Designing a minibinder for a Xanthomonadaceae zinc finger-like domain-containing protein

Target sequence: LRRAEERLDKLKAHLWPQATLEMLPVLVAAVVDELSQPRDCPTCHGRGAVRAGALVKVCAACGGSGMLPVSDRRRAAAIGRDEASYRRVWCGVYEWLLNKMRSAERQAARELQEALQREAA

Starting binder: MAAALARLFPALFAIVDEIVDELAERLGDDRASPRAVRLIKAEVRDTIRDKKREYLRRLRDERRRR

In silico complex, binder last:
Amino acid sequence: LRRAEERLDKLKAHLWPQATLEMLPVLVAAVVDELSQPRDCPTCHGRGAVRAGALVKVCAACGGSGMLPVSDRRRAAAIGRDEASYRRVWCGVYEWLLNKMRSAERQAARELQEALQREAA
Amino acid sequence: MAAALARLFPALFAIVDEIVDELAERLGDDRASPRAVRLIKAEVRDTIRDKKREYLRRLRDERRRR
């Protein structure tokens, strides 16, 4: 059945390295280090945007990210893999984890800001 | 203290189960047994806790330099 090819494609898209679960603590350590040592964009101070009077524009210096980039070489070293292995195998997992943890961090920062504004009122 | 008001580490602790469960779902039962999932959740929590301790130590060192 042609269903075998469809299932294989789903398996390939589903497949991260078999050792991914065992590697997760190492991946978490690397991602937390990246988040704990942010190199905020000096132009927008981490906002990703700048004000021009009443207008808000995307920060051209960082392209909206608010941060200086972390290289593939640095990320690969942080998880104990060579750069080629990182790019081929681990970058998807690393970026997925980074997005999850960064979202949690940003939500916590937003809640803190809202709480401080509420007390100031 | 920023670390005490930083909901960062509580937020990170709160998503450990979600992260590990989502990863286990993608790997399938034969590669992510319930026992392995429990052990990895504990290891991930320990990792985050170690980083939190590092943050608190760093903050204490900054206060001593005042």

Every structure and every statement about binding here is a computed prediction, not a measurement.

Q: What happens when the starting binder takes Leu8 to Val, Glu22 to Met, Ile40 to Leu and Lys51 to Val?

A: This trial is predicted to destabilize the complex severely, so the start remains the incumbent. No reliable binding arrangement emerges. Binder Glu22 and Lys51, one on each helix, had formed salt bridges with the target's Lys100 and Asp33. Uncharged replacements cannot do so, which may contribute.

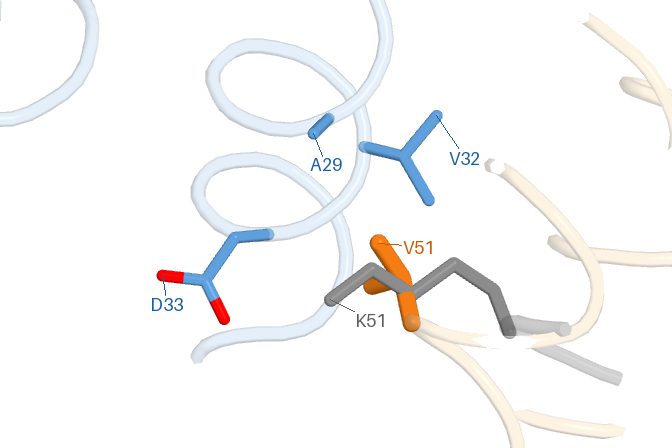
Lys51 to Val is shown by target Ala29, Val32 and Asp33, with the old side chain gray, the new orange and target residues blue. Only one of the repeated predictions is pictured each time, with dashes for its possible hydrogen bonds; a bond that most other predictions lack is treated as absent in the text.

Q: What about Leu8 to Lys, Ile19 to Val, Glu22 to Thr and Leu27 to Thr?

A: Together they are predicted to destabilize the complex. Binder Lys8 gains a salt bridge with target Glu105, but Thr22 loses the one with target Lys100. The smaller Val19 no longer reaches target Met101, and Thr27 trades target Leu21 for Thr20. These losses seem to outweigh the gain.

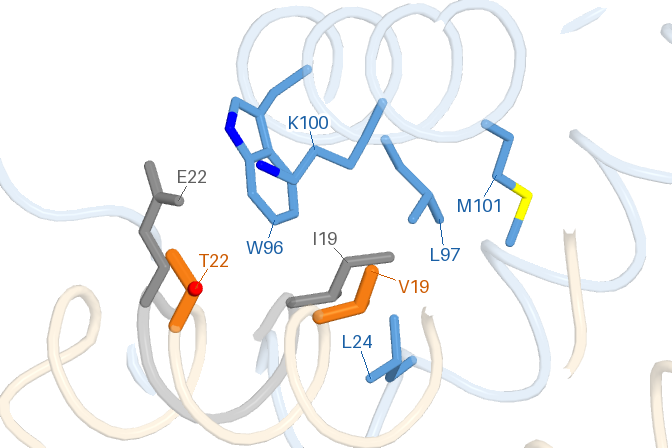
Ile19 to Val and Glu22 to Thr appear with target Trp96, Leu97, Lys100 and Met101.

Q: How do Leu8 to Met and Glu43 to Ala fare?

A: Predicted stability is essentially unchanged, and the incumbent stays. The binder's longer Met8 adds packing against target Leu35 and Ser36, while Ala43 touches target Pro25 as the glutamate did.

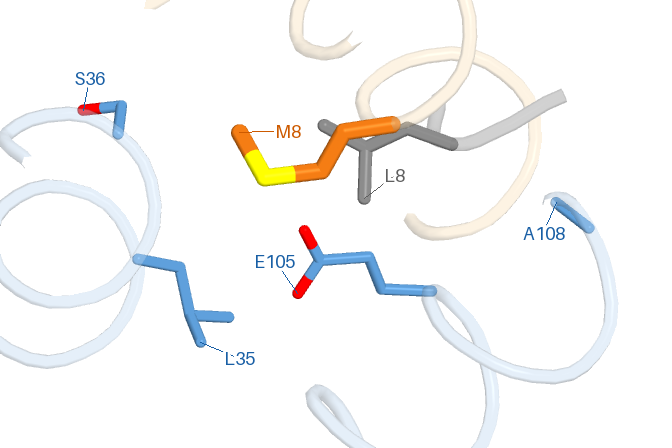
Leu8 to Met is shown near target Leu35, Ser36 and Glu105.

Q: What comes of Leu27 to Phe and Arg31 to Val, in the binder's loop?

A: The pair is predicted to leave the complex about as stable, and is not kept. Phe27 spreads over target Trp16, Pro17, Gln18 and Thr20 while retaining Leu21. However, Val31 only grazes target Gln18, and binder Glu22 loses its hydrogen bond to target Trp96, so the effects may cancel.

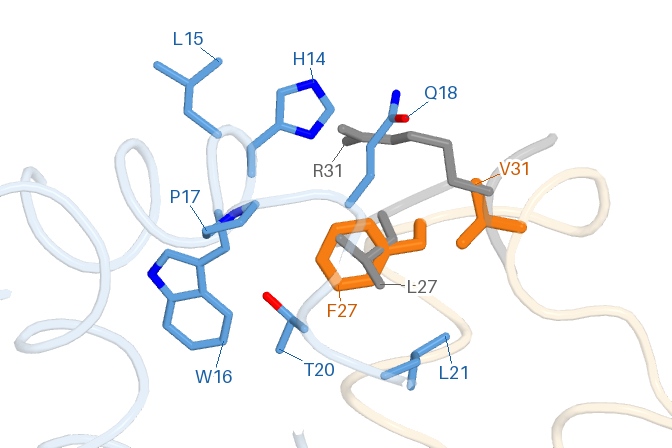
Leu27 to Phe and Arg31 to Val appear with target Trp16, Gln18 and Leu21.

Q: And Ala4 to Arg with Leu8 to Met?

A: These are predicted to stabilize the complex, and both enter the incumbent. Early in the binder's first helix, Ala4 made no lasting contact. Arg4 reaches across to form a salt bridge with target Glu105, hydrogen-bond to the Leu35 backbone and touch Pro38. Met8 packs as it did in its earlier, neutral pairing, which suggests that arginine matters, though it is never tested alone.

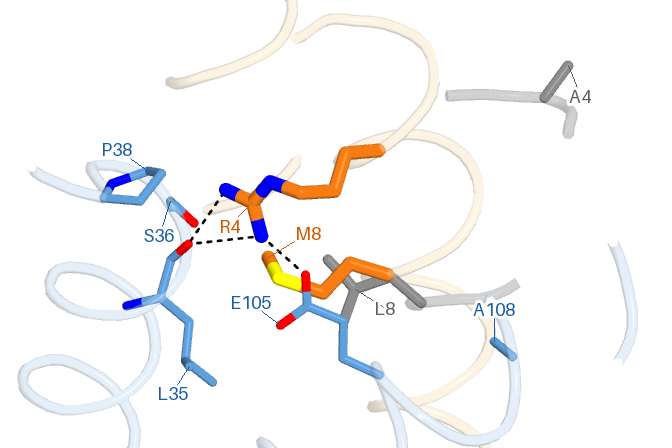
Ala4 to Arg and Leu8 to Met are shown with target Leu35, Pro38 and Glu105.

Q: What do Ala32 to Pro and Ala36 to Arg do?

A: They make no appreciable difference to predicted stability, and the incumbent stands. Both binder alanines only brushed target Leu21. Pro32 now rests on it, and Arg36, on the second helix, pairs with the target's Glu22. Meanwhile, binder Ile40 loses target Leu24 and Arg31 loses target Gln18, perhaps offsetting this.

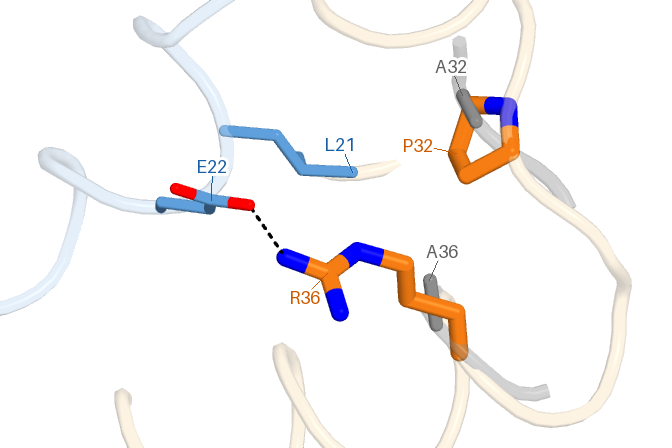
Ala32 to Pro and Ala36 to Arg appear beside target Leu21 and Glu22.

Q: What if Ala14 to Gly accompanies Ala36 to Arg?

A: The complex is predicted to be about as stable, so neither is adopted. Binder position 14 makes no lasting contact either way, and Arg36 scarcely reaches target Glu22. A nearby opposite charge apparently does not guarantee a salt bridge.

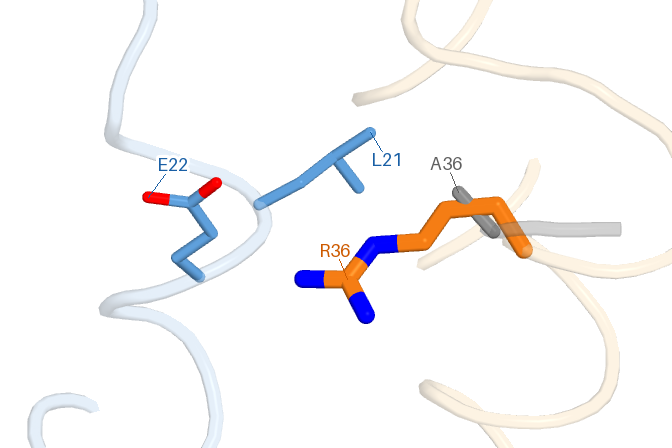
Ala36 to Arg is shown with target Leu21 and Glu22.

Q: How does the binder respond to Asp30 to Gly, Ala36 to Arg and Tyr55 to His?

A: The combination is predicted to stabilize the complex and becomes the incumbent. Arg36 now pairs with target Glu22, lies against Leu21 and hydrogen-bonds to Gln18, including its backbone. His55 keeps tyrosine's hydrogen bond to target Asp33 and adds packing there, but drops the bond to Gln37. Gly30 makes no steady contact, yet its flexibility may help the loop settle, since binder Arg26 gains a backbone bond with target Trp16. No single change can be credited.

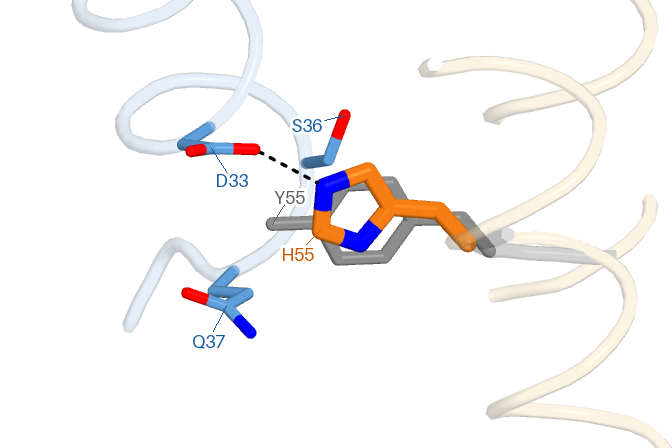
Tyr55 to His appears with target Asp33, Ser36 and Gln37.

Q: What follows from Leu23 to Phe, Ile40 to Leu and His55 to Tyr?

A: They are predicted to destabilize the complex and are set aside. Binder Phe23 exchanges target Trp16 for Leu24, Leu40 exchanges target Leu21 for Pro25, and Arg36 loses its bond to the target's Gln18 backbone. Although Tyr55 regains a hydrogen bond to target Gln37, the reshaped hydrophobic side chains may fit less well.

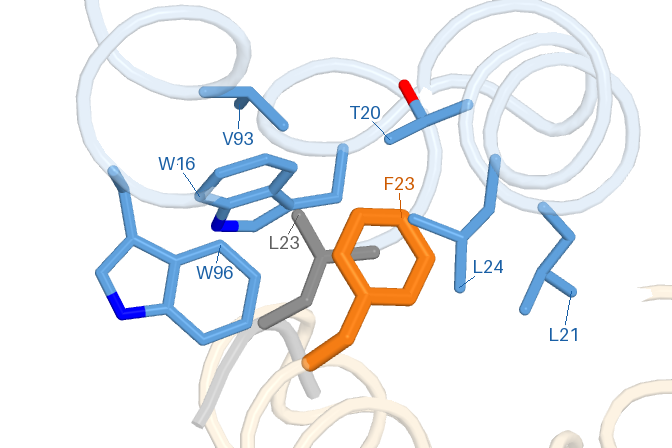
Leu23 to Phe is shown among target Trp16, Leu21, Leu24 and Trp96.

Q: What about Arg4 to Lys, Ile19 to Asp and Glu22 to Arg?

A: These are predicted to destabilize the complex greatly, and the incumbent holds. The binder shifts, and Lys4 hardly touches target Glu105. Asp19 pairs with target Lys100 but abandons isoleucine's packing on Leu24, Trp96, Leu97 and Met101, a greasy patch that probably suits a charge poorly. Binder Arg22 loses its salt bridge and approaches the like charge of target Arg2.

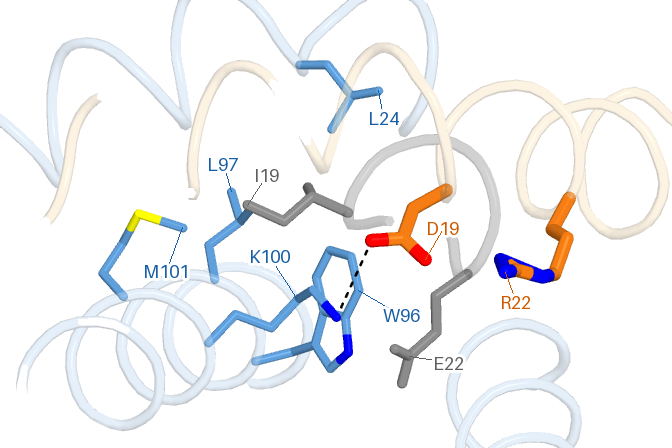
Ile19 to Asp and Glu22 to Arg appear with target Trp96, Leu97, Lys100 and Met101.

Q: How do Leu27 to Tyr and Val44 to Ala turn out?

A: The prediction is that they destabilize the complex, so both are dropped. Tyr27 hydrogen-bonds to the backbone of target Trp16 and Pro17 but leaves Leu21, and binder Arg26 loses its backbone bond. On the second helix, Ala44 seems too small to cover target Leu24, Pro25 and Val28 as valine did.

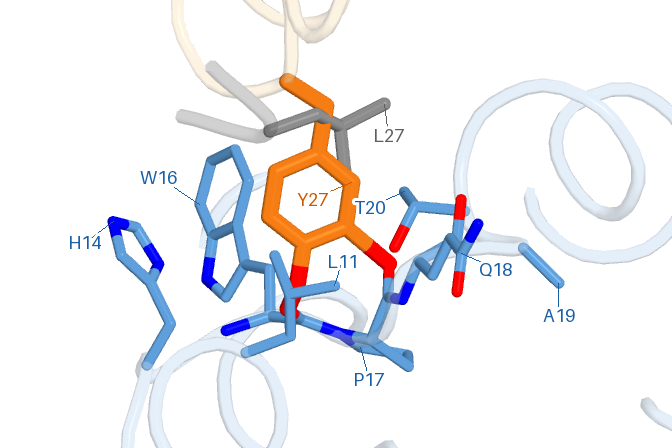
Leu27 to Tyr is shown against target Trp16, Pro17, Gln18 and Thr20.

Q: And Leu27 to Tyr with His55 to Phe?

A: This pair is predicted to destabilize the complex, leaving the incumbent in place. Tyr27 again leaves target Leu21, and binder Arg26 lets go of target Trp16. Phe55, lacking a polar group to bond with target Asp33, makes no lasting contact. Either position could be responsible.

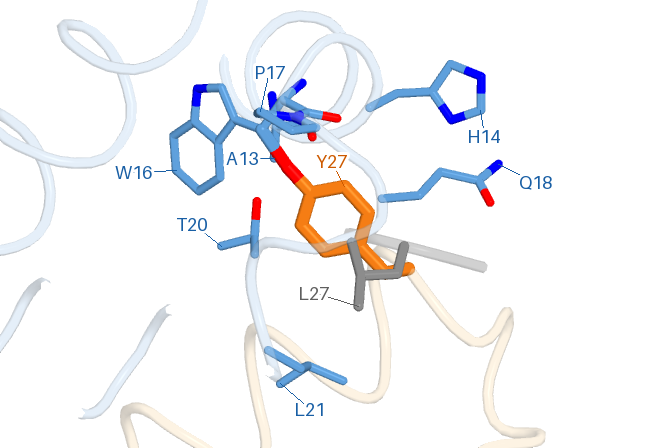
Leu27 to Tyr appears with target Trp16, Thr20 and Leu21.

Q: What results from Ala11 to Val, Glu18 to Lys, Leu23 to Ser and Arg26 to Glu?

A: These first-helix changes are predicted to destabilize the complex and are not retained. Val11 still touches target Ala104, but Lys18 forfeits the salt bridge with target Lys100. Small, polar Ser23 only skims target Trp16, Leu21 and Trp96, probably leaving that hydrophobic surface underfilled. Glu26 stays against target Trp16 without the backbone bond.

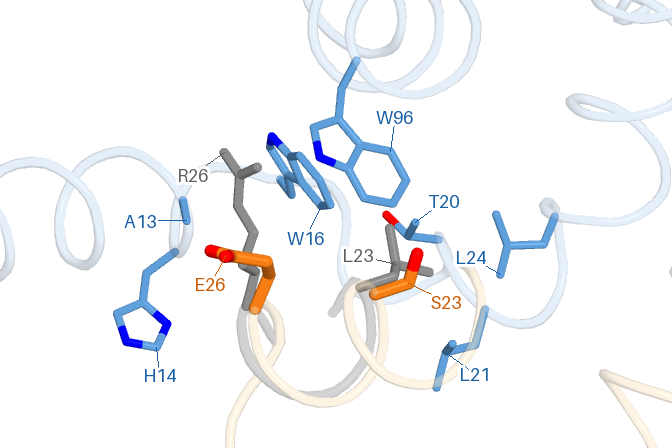
Leu23 to Ser and Arg26 to Glu are shown with target Trp16, Leu21 and Trp96.

Q: What do Met8 to Lys and Arg36 to Thr bring?

A: They are predicted to destabilize the complex, and the incumbent remains. Short Thr36 loses all of arginine's contacts with target Gln18, Leu21 and Glu22. Binder Lys8 loses target Leu35, while neighboring Arg4 gives up its bonds to target Leu35 and Glu105, possibly because the adjacent positive charges compete.

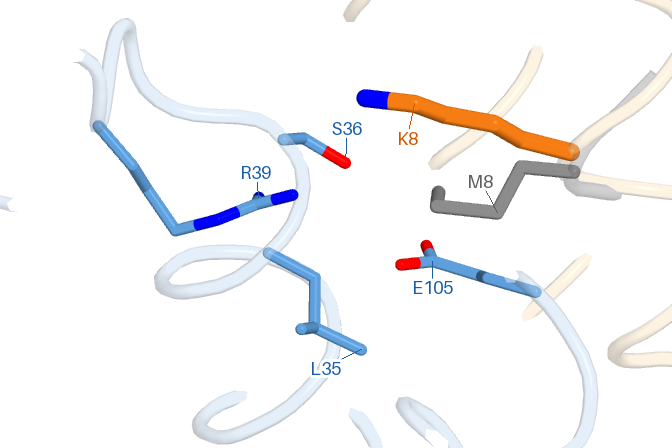
Met8 to Lys appears near target Leu35, Ser36 and Glu105.

Q: What happens with Arg4 to Ala, Ile40 to Leu and His55 to Tyr?

A: The set is predicted to destabilize the complex and is discarded. Leu40 keeps its packing and adds target Pro25, but Ala4 cannot bond to target Leu35 or Glu105, Tyr55 loses target Asp33, and binder Arg36 loses its bonds to target Gln18. The missing polar anchors offer a likely explanation.

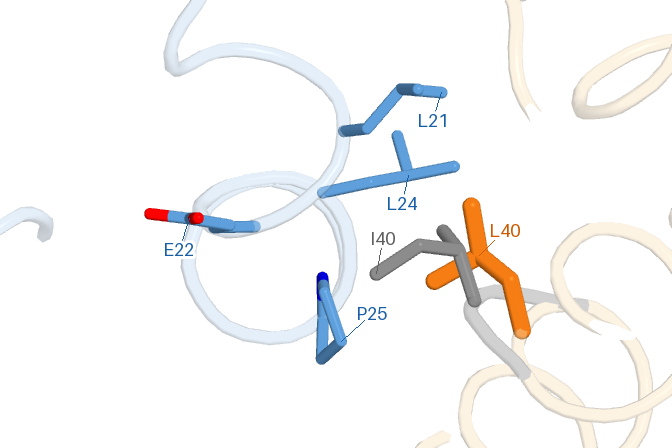
Ile40 to Leu is shown with target Leu21, Leu24 and Pro25.

Q: How about Met1 to Ser, Glu22 to Asp, Ala32 to Pro and Ala42 to Arg?

A: This group is predicted to stabilize the complex, and all are carried forward. Binder Asp22 loses the hydrogen bond to target Trp96 but keeps the salt bridge with Lys100 and now packs against it. Pro32 rests on target Leu21 and may stiffen the loop, while Ser1 and Arg42 make no lasting contact. These modest differences do not clearly explain the gain.

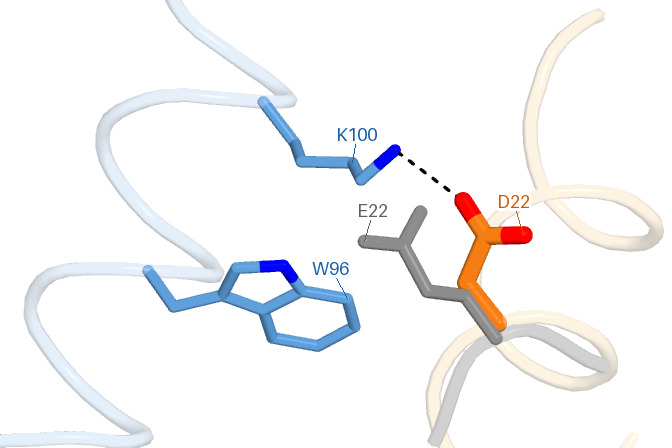
Glu22 to Asp appears beside target Trp96 and Lys100.

Q: What is the effect of Phe9 to His, Ile19 to Val and Leu23 to Glu?

A: They are predicted to destabilize the complex sharply, so the incumbent is kept. The binder shifts, His9 loses target Val32, and Val19 slides from target Leu97 and Met101 toward Trp16 and Leu21. Glu23 largely leaves the patch that leucine filled, plausibly because burying a charge there is costly.

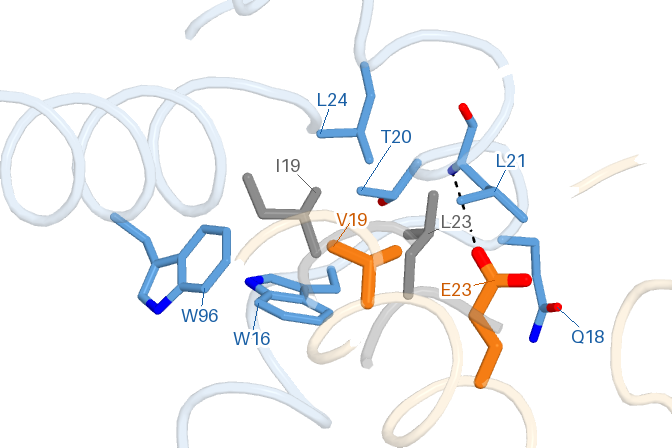
Ile19 to Val and Leu23 to Glu are shown with target Trp16, Leu21, Leu24 and Trp96, the old binder overlaid on the new pose.

The best design overall is the last incumbent, predicted to form a far more stable complex than the start, with a confidently modelled interface. It carries Met1 to Ser, Ala4 to Arg, Leu8 to Met, Glu22 to Asp, Asp30 to Gly, Ala32 to Pro, Ala36 to Arg, Ala42 to Arg and Tyr55 to His.

Final binder: SAARLARMFPALFAIVDEIVDDLAERLGDGRPSPRRVRLIKREVRDTIRDKKREHLRRLRDERRRR

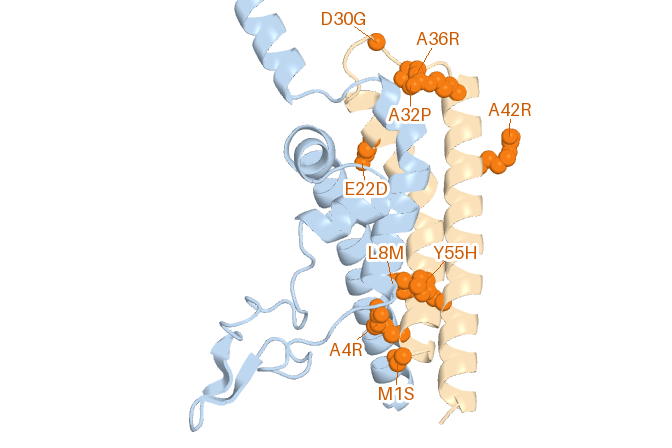
The final complex shows the target in pale blue, the binder in pale orange and the changed side chains as orange spheres.

For this target, the predictions favor a hydrophobic center. Binder Ile19 and Leu23 cover the target's Trp16, Leu21, Leu24, Trp96, Leu97 and Met101, while binder Ile40 and Val44 extend the packing toward target Pro25 and Val28.

Around that center, they favor arginine at binder position 4 for target Glu105 and at 36 for target Gln18 and Glu22. They also favor acids at binder 18 and 22 for target Lys100, and binder Lys51 and His55 for target Asp33.

Although changes were always tested in groups, the predictions argue against charged or smaller side chains at binder 19 and 23, shrinking binder Val44, tyrosine at binder 27, and removing the surrounding salt bridges.